The target is an SCP2 domain-containing protein from bacteria.

Target sequence: MSASEFLNMLPPAYDAEAADGAEGTVQLNVSTPAYVVLTSDGLTVHDGTAADPDVTLIASDEDLISVLRGDLDGVEAFLAGKLQVEGDLQLAKDIPTFFNKDQLA

Starting minibinder sequence: SEESDRQIELMEIFLEDYLENRGDSPELREILEKFIELADSGGMTEDDFEEIKREALEAIERQQ

Predicted starting complex, target first:
Amino acid sequence: MSASEFLNMLPPAYDAEAADGAEGTVQLNVSTPAYVVLTSDGLTVHDGTAADPDVTLIASDEDLISVLRGDLDGVEAFLAGKLQVEGDLQLAKDIPTFFNKDQLA
Amino acid sequence: SEESDRQIELMEIFLEDYLENRGDSPELREILEKFIELADSGGMTEDDFEEIKREALEAIERQQ
């Protein structure tokens, strides 16, 4: 599964209550860059590069998918060099908790 | 540098989150304490940072 196919699963899996009102733009620098925008209305997915993202995650397609599915711990991914993070580090830490994992399988 | 400072902050945030949410690990806690001391001394090199990441990952894997 490509990251772009996977990212289209995120809006219906997004749990705004788990995100506790988090808002912002998350740049995903995978093989085909994309970004997601978090608002009180939910999560939307966009192709390309955001002008001023709040946080940027850099990973391979497989590693990003694994982290968001809960198959690879985000801290372990960082320690293994599979995930790089720039920007809002607290938001980055919490992103995997924003999703219903049953809907990302 | 600002980039080095942010990477140090990232390490602290991530390891503290791991210790709080994935189960206490005395070995990982010692690694975090060593990391903080080295960062505070101003003597951390890029090689030191990468070695600490390796040590932390190995400690996590041993607790599995």

All structures and outcomes here are predicted, and none rests on a binding measurement.

## Design 1: position 14

The mutation is binder phenylalanine 14 to methionine, replacing a ring in helix 1 that lies against target Val75, Phe78, Val85 and Lys93. The design ranks about level with the parent sequence, which is retained. Met14 reaches only Val75 and Phe78, suggesting that a flexible hydrophobic side chain covering these two is sufficient.

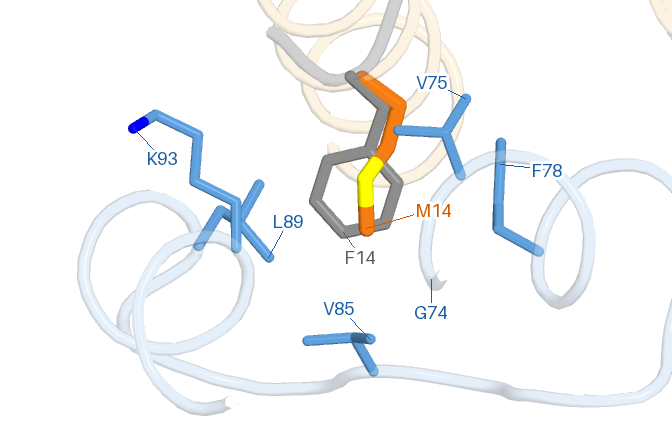
Phenylalanine 14 to methionine, with the old side chain gray, the new one orange and target residues including Val75, Phe78, Val85 and Lys93 blue. Dashes in these pictures mark polar contacts in a single prediction; a bond that most other predictions lack is treated as absent in the text.

## Design 2: position 14

Mutating binder phenylalanine 14 to glutamine replaces the same ring on the target's Val75, Phe78, Val85 and Lys93. This design comes out far behind in the prediction and is dropped. Gln14 still touches Val75 and Phe78, while binder Ile13 loses target Gln90 and Lys93. Since methionine is similar in size and has the same partners, the likely cost is a polar amide on a hydrophobic surface.

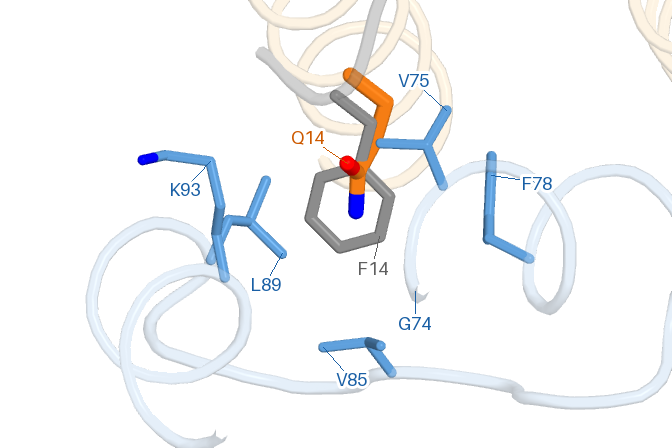
Phenylalanine 14 to glutamine, beside target Val75, Phe78, Val85 and Lys93.

## Design 3: position 10

Binder leucine 10 to isoleucine alters a helix 1 residue that contacts target Phe78, Val85 and Leu89. The ranking is essentially unchanged, and leucine stays. Ile10 keeps Phe78 and Leu89 but not Val85, so that last contact appears dispensable.

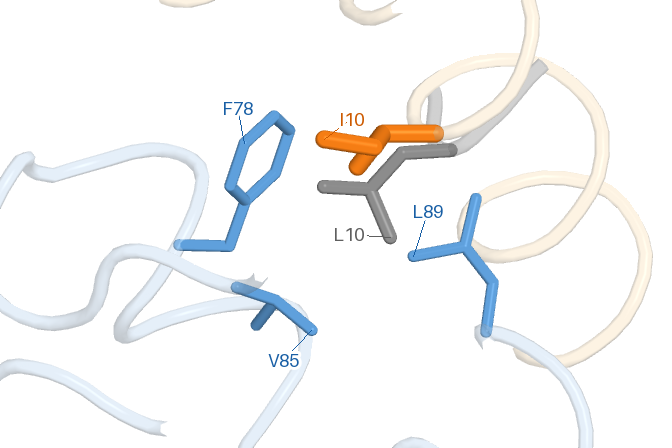
Leucine 10 to isoleucine, with target Phe78, Val85 and Leu89.

## Design 4: position 22

In helix 1 of the binder, arginine 22 to histidine replaces a salt-bridge partner of target Asp73. The design underperforms in silico and is set aside. His22 only grazes Asp73, probably because a shorter, mostly neutral side chain cannot reproduce the charge pair.

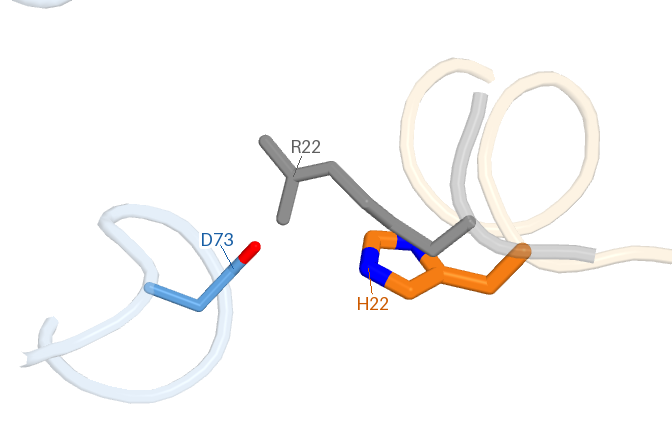
Arginine 22 to histidine, near target Asp73.

## Design 5: position 10

Binder leucine 10 to asparagine changes the side chain resting on target Phe78, Val85 and Leu89. It ranks far worse than the parent sequence and is not kept. Asn10 touches Phe78 and Leu89 and hydrogen-bonds to the Val85 backbone, but binder Glu9 and Ile13 lose contacts. The new bond may not repay the cost of removing water from the amide.

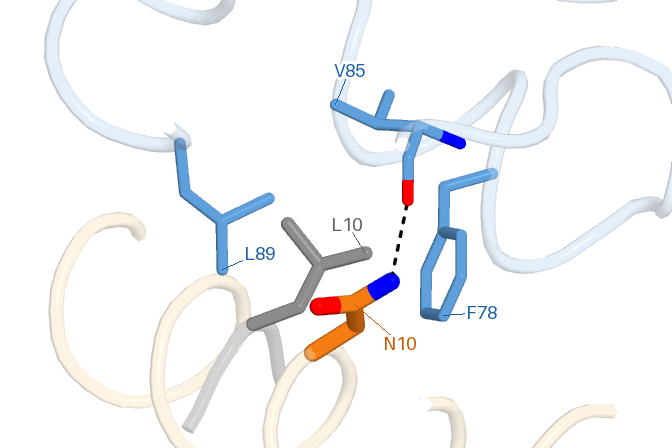
Leucine 10 to asparagine, with target Phe78, Val85 and Leu89.

## Design 6: position 57

The mutation is binder leucine 57 to isoleucine, at a helix 3 site touching target Glu76, Leu79 and Ala80. The design comes out behind in the prediction, so leucine remains. Ile57 loses Ala80, perhaps because branching closer to the backbone fits this surface less well.

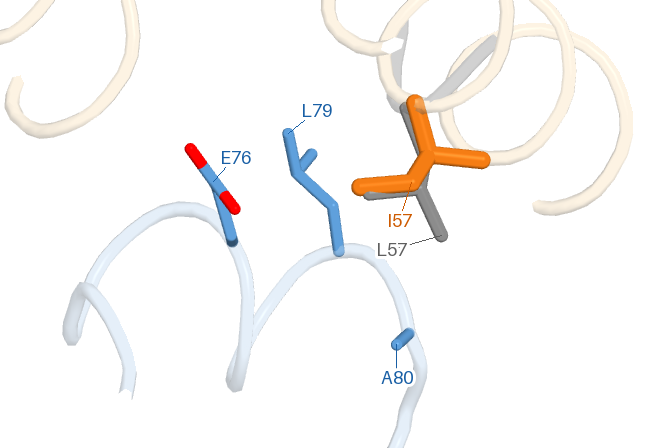
Leucine 57 to isoleucine, facing target Glu76, Leu79 and Ala80.

## Design 7: position 60

Binder isoleucine 60 to asparagine replaces a helix 3 residue lying against target Glu76. The design ranks far worse and is discarded. The complex is not modelled reliably, so contacts cannot explain the result. Asparagine's polarity and low helix propensity are possible causes.

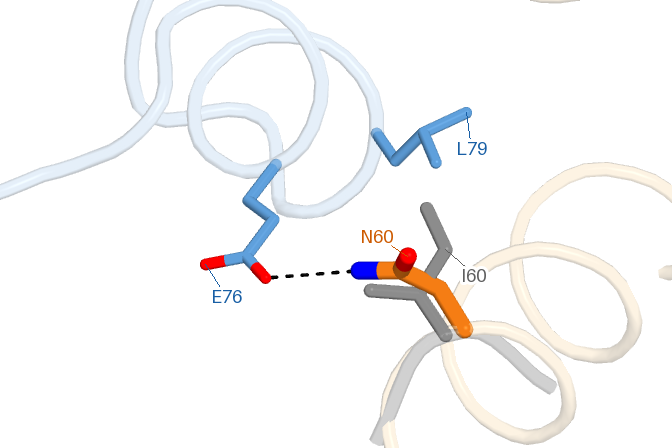
Isoleucine 60 to asparagine, with target Glu76 and Leu79.

## Design 8: positions 7 and 17

This design pairs glutamine 7 to isoleucine with aspartate 17 to glutamate in binder helix 1. Gln7 just brushes target Phe78 and Val85, whereas Asp17 forms a salt bridge with target Lys93. The pair underperforms by a wide margin in silico, and neither is kept. The binder's placement is too uncertain to assign contacts, and the effects of the two mutations cannot be separated.

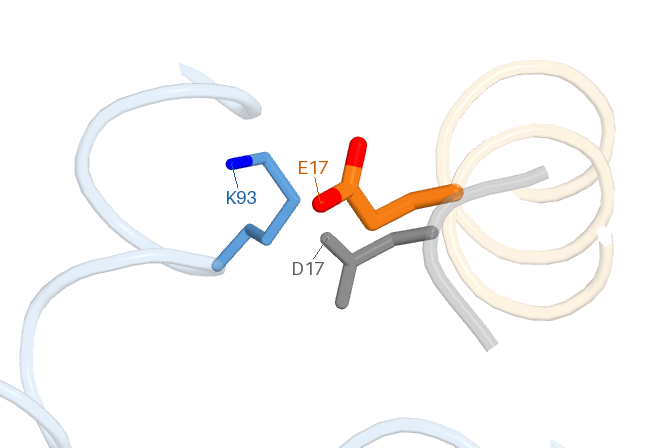
Aspartate 17 to glutamate, with target Lys93.

## Design 9: position 21

Binder asparagine 21 to arginine changes a helix 1 residue with no consistent target contact. The design outperforms the parent sequence in silico and takes its place. Arg21 forms a salt bridge with target Asp73, alongside the one from binder Arg22. This added attraction likely accounts for the gain, even though binder Asp17 now sits near the like charge of target Asp94.

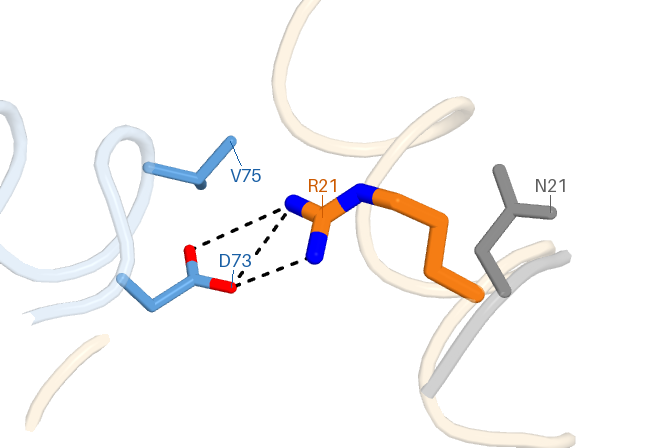
Asparagine 21 to arginine, near target Asp73 and Val75.

## Design 10: position 57

The mutation is binder leucine 57 to arginine. In the current parent sequence, the leucine contacts target Leu79 and Ala80. The design ranks worse and is dropped. Arg57 keeps both contacts and adds a hydrogen bond to the Leu79 backbone, but a long, charged side chain probably suits these nonpolar residues less than leucine does.

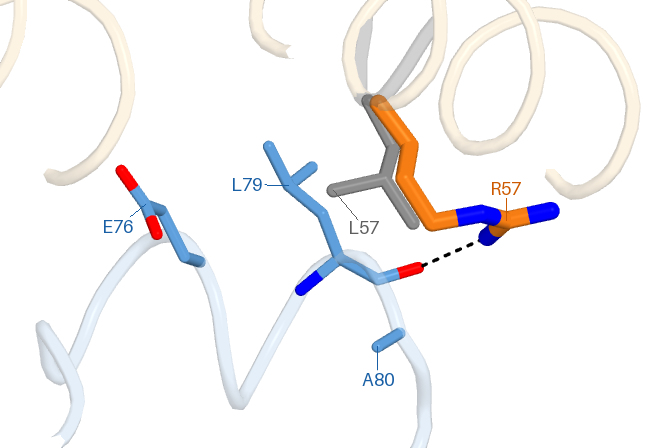
Leucine 57 to arginine, facing target Glu76, Leu79 and Ala80.

## Design 11: positions 22 and 53

Binder arginine 22 to histidine is combined with lysine 53 to methionine. Arg22 pairs with target Asp73, and Lys53, in helix 3, lies against target Phe78 and Leu79. The design comes out about even in the prediction, leaving the parent sequence in place. His22 hydrogen-bonds to Asp73 and Met53 keeps lysine's partners, while binder Tyr18 loses a hydrogen bond to target Glu76. Binder Arg21 may now cushion the loss of Arg22, though the second mutation leaves this uncertain.

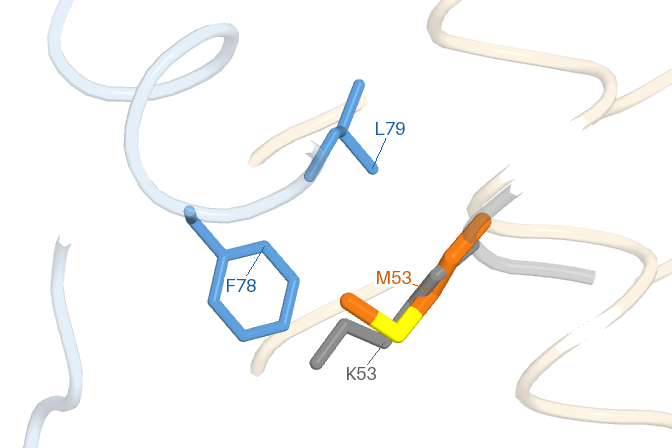
Lysine 53 to methionine, beside target Phe78 and Leu79.

## Design 12: positions 21 and 57

The binder mutations are arginine 21 to glutamate and leucine 57 to tryptophan. Arg21 bridges to target Asp73, and Leu57 covers target Leu79 and Ala80. Together they come out far behind in the prediction and are discarded. Glu21 has no stable partner, Trp57 adds target Glu76, and binder Ile13 and Phe14 lose some packing. Repulsion from Asp73, displacement by the bulky ring, or both could be responsible.

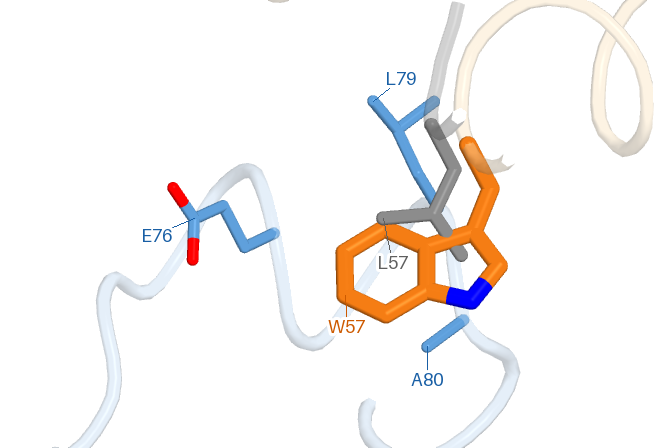
Leucine 57 to tryptophan, with target Glu76, Leu79 and Ala80.

## Design 13: positions 15 and 22

In binder helix 1, leucine 15 to alanine accompanies arginine 22 to glutamate. Leu15 touches target Leu79, and Arg22 pairs with target Asp73. The design ranks far worse and is not carried forward. Neither new residue holds a target contact, and binder Lys53 loses target Phe78 and Leu79, although binder Met11 gains Leu79. Both the lost hydrophobic bulk and the reversed charge plausibly contribute.

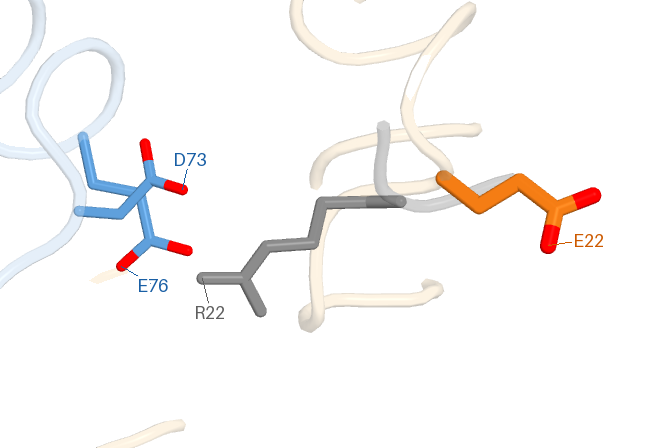
Arginine 22 to glutamate, with target Asp73 and Glu76.

## Design 14: position 10

Binder leucine 10 to threonine replaces a side chain that now contacts target Phe78 and Leu89. The design comes out ahead in the prediction and becomes the parent sequence. Thr10 keeps both partners and binder Phe14 gains Leu89, while binder Ile13 loses target Gln90 and Lys93. The smaller residue may let Phe14 settle closer, and unlike asparagine it offers a methyl group to the hydrophobic surface.

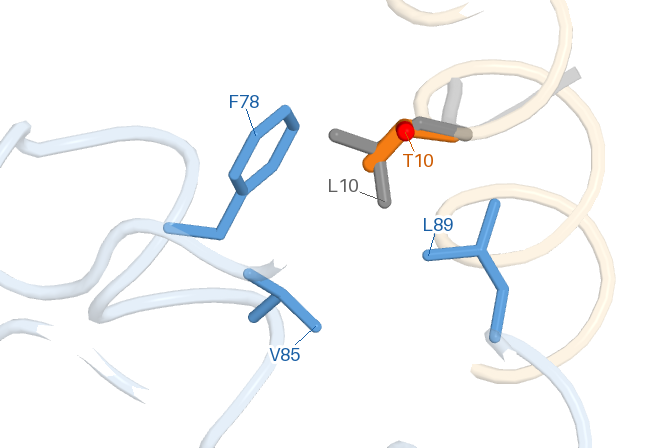
Leucine 10 to threonine, beside target Phe78, Val85 and Leu89.

## Design 15: positions 11 and 53

This design joins binder methionine 11 to leucine with lysine 53 to methionine. Met11 only skims target Phe78 and Leu79, while Lys53 rests on both. It underperforms in silico, and both mutations are dropped. Leu11 now sits against Phe78 and Met53 preserves lysine's partners, so the contacts do not explain the decline.

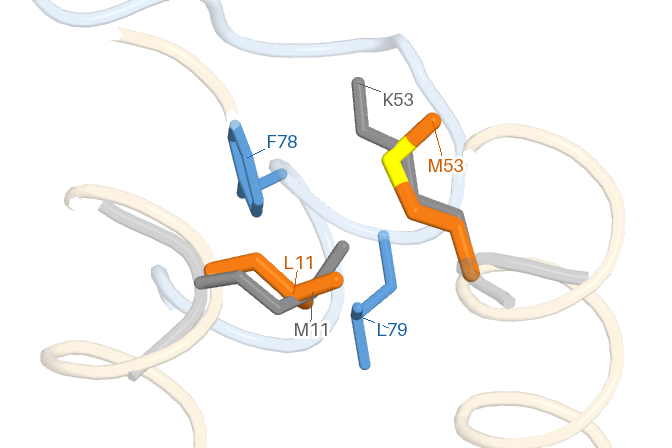
Methionine 11 to leucine and lysine 53 to methionine, around target Phe78 and Leu79.

## Design 16: position 56

Binder alanine 56 to glycine alters a helix 3 residue whose methyl group meets target Leu79. The design ranks far worse, so alanine stays. Gly56 hardly reaches Leu79, and binder Leu57 loses it as well. Glycine probably both leaves a gap and loosens the helix.

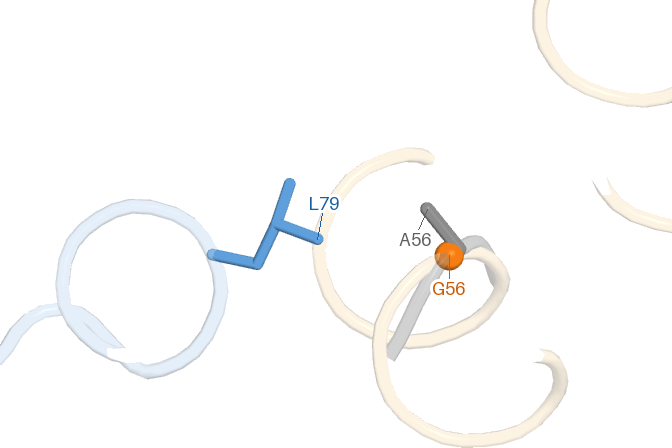
Alanine 56 to glycine, next to target Leu79.

## Design 17: position 17

Here binder aspartate 17 to glutamate is made alone. Asp17 lies against target Lys93 and forms a salt bridge with it, close to target Asp94. The design comes out behind in the prediction and is set aside. Glu17 still touches Lys93 but loses the salt bridge, suggesting that the extra length misplaces its carboxylate.

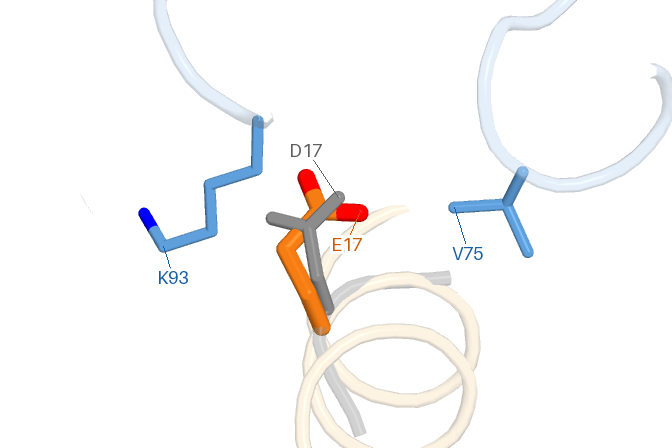
Aspartate 17 to glutamate, near target Val75 and Lys93.

## Design 18: positions 13 and 14

The binder mutations are isoleucine 13 to phenylalanine and phenylalanine 14 to methionine. Ile13 touches only target Leu89, whereas Phe14 contacts target Val75, Phe78, Val85, Leu89 and Lys93. The design ranks better, and both mutations enter the parent sequence. Phe13 spans target Leu89, Gln90 and Lys93, Met14 covers Val75, Phe78 and Val85, and binder Asp17 is no longer close to target Asp94. The two side chains may share this surface more effectively, but neither is tested alone in this background.

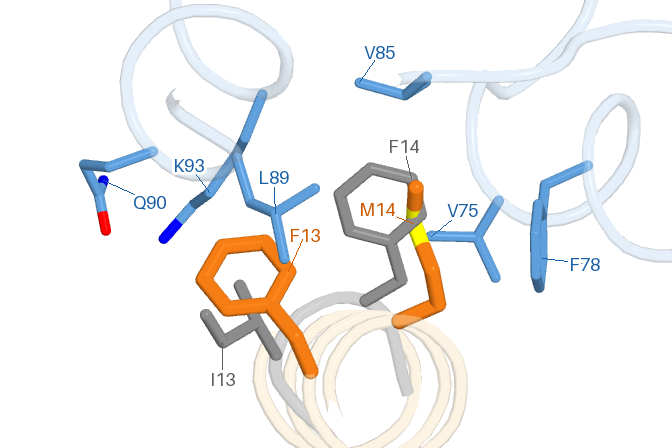
Isoleucine 13 to phenylalanine and phenylalanine 14 to methionine, with target Val75, Phe78, Val85, Leu89, Gln90 and Lys93.

## Design 19: positions 6 and 10

Binder arginine 6 to asparagine is paired with threonine 10 to valine. Arg6 grazes target Glu86, and Thr10 contacts target Phe78 and Leu89. The design underperforms in silico and is not kept. Asn6 brushes target Val85 and Glu86, Val10 retains threonine's partners, and binder Met11 gains Phe78. The contacts give no clear cause, though losing the threonine hydroxyl or the positive charge near Glu86 could matter.

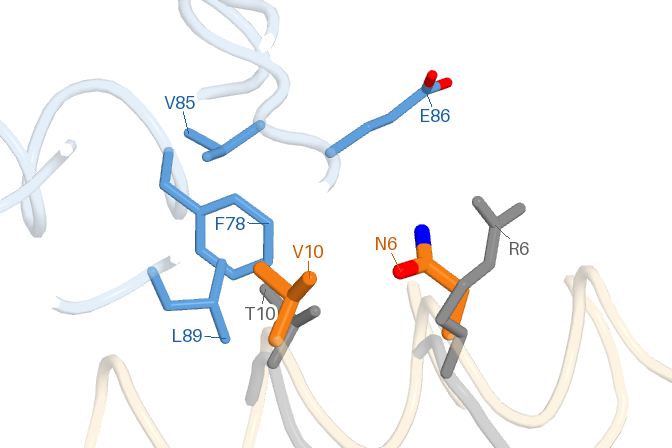
Arginine 6 to asparagine and threonine 10 to valine, with target Phe78, Val85, Glu86 and Leu89.

## Final sequence and target preferences

Design 18 is the best overall. It carries Thr10, Phe13, Met14 and Arg21, ranks far better than the starting sequence and has a confidently predicted interface.

Final sequence: SEESDRQIETMEFMLEDYLERRGDSPELREILEKFIELADSGGMTEDDFEEIKREALEAIERQQ

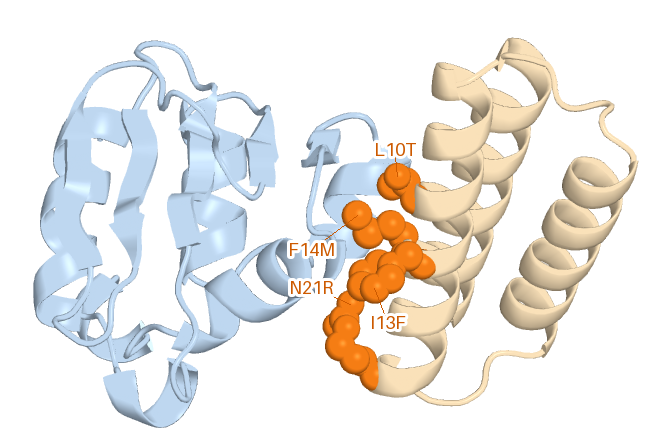
The whole final complex, with the target pale blue, the binder pale orange and side chains that differ from the start as orange spheres.

The predictions favor a binder that covers the target's hydrophobic Val75, Phe78, Leu79, Val85 and Leu89 and pairs with the charges beside them. On binder helix 1, this means a compact threonine at position 10 and a hydrophobic residue at 14, with Phe13 and Met14 the best combination tried. Arginines at binder positions 21 and 22 complement target Asp73, and aspartate at 17 suits target Lys93. Binder Tyr18 contacts target Asp73, Val75 and Glu76, but is never varied.

On binder helix 3, the predictions favor Ala56 and Leu57 against target Leu79, and Ile60 against target Glu76. Binder Leu15 and Lys53 also meet Leu79, although neither is mutated alone. The changes to avoid in the binder are polar amides at 10, 14 and 60, glycine at 56, glutamate at 17, isoleucine or arginine at 57 and, judging only from paired mutations, acidic residues facing target Asp73.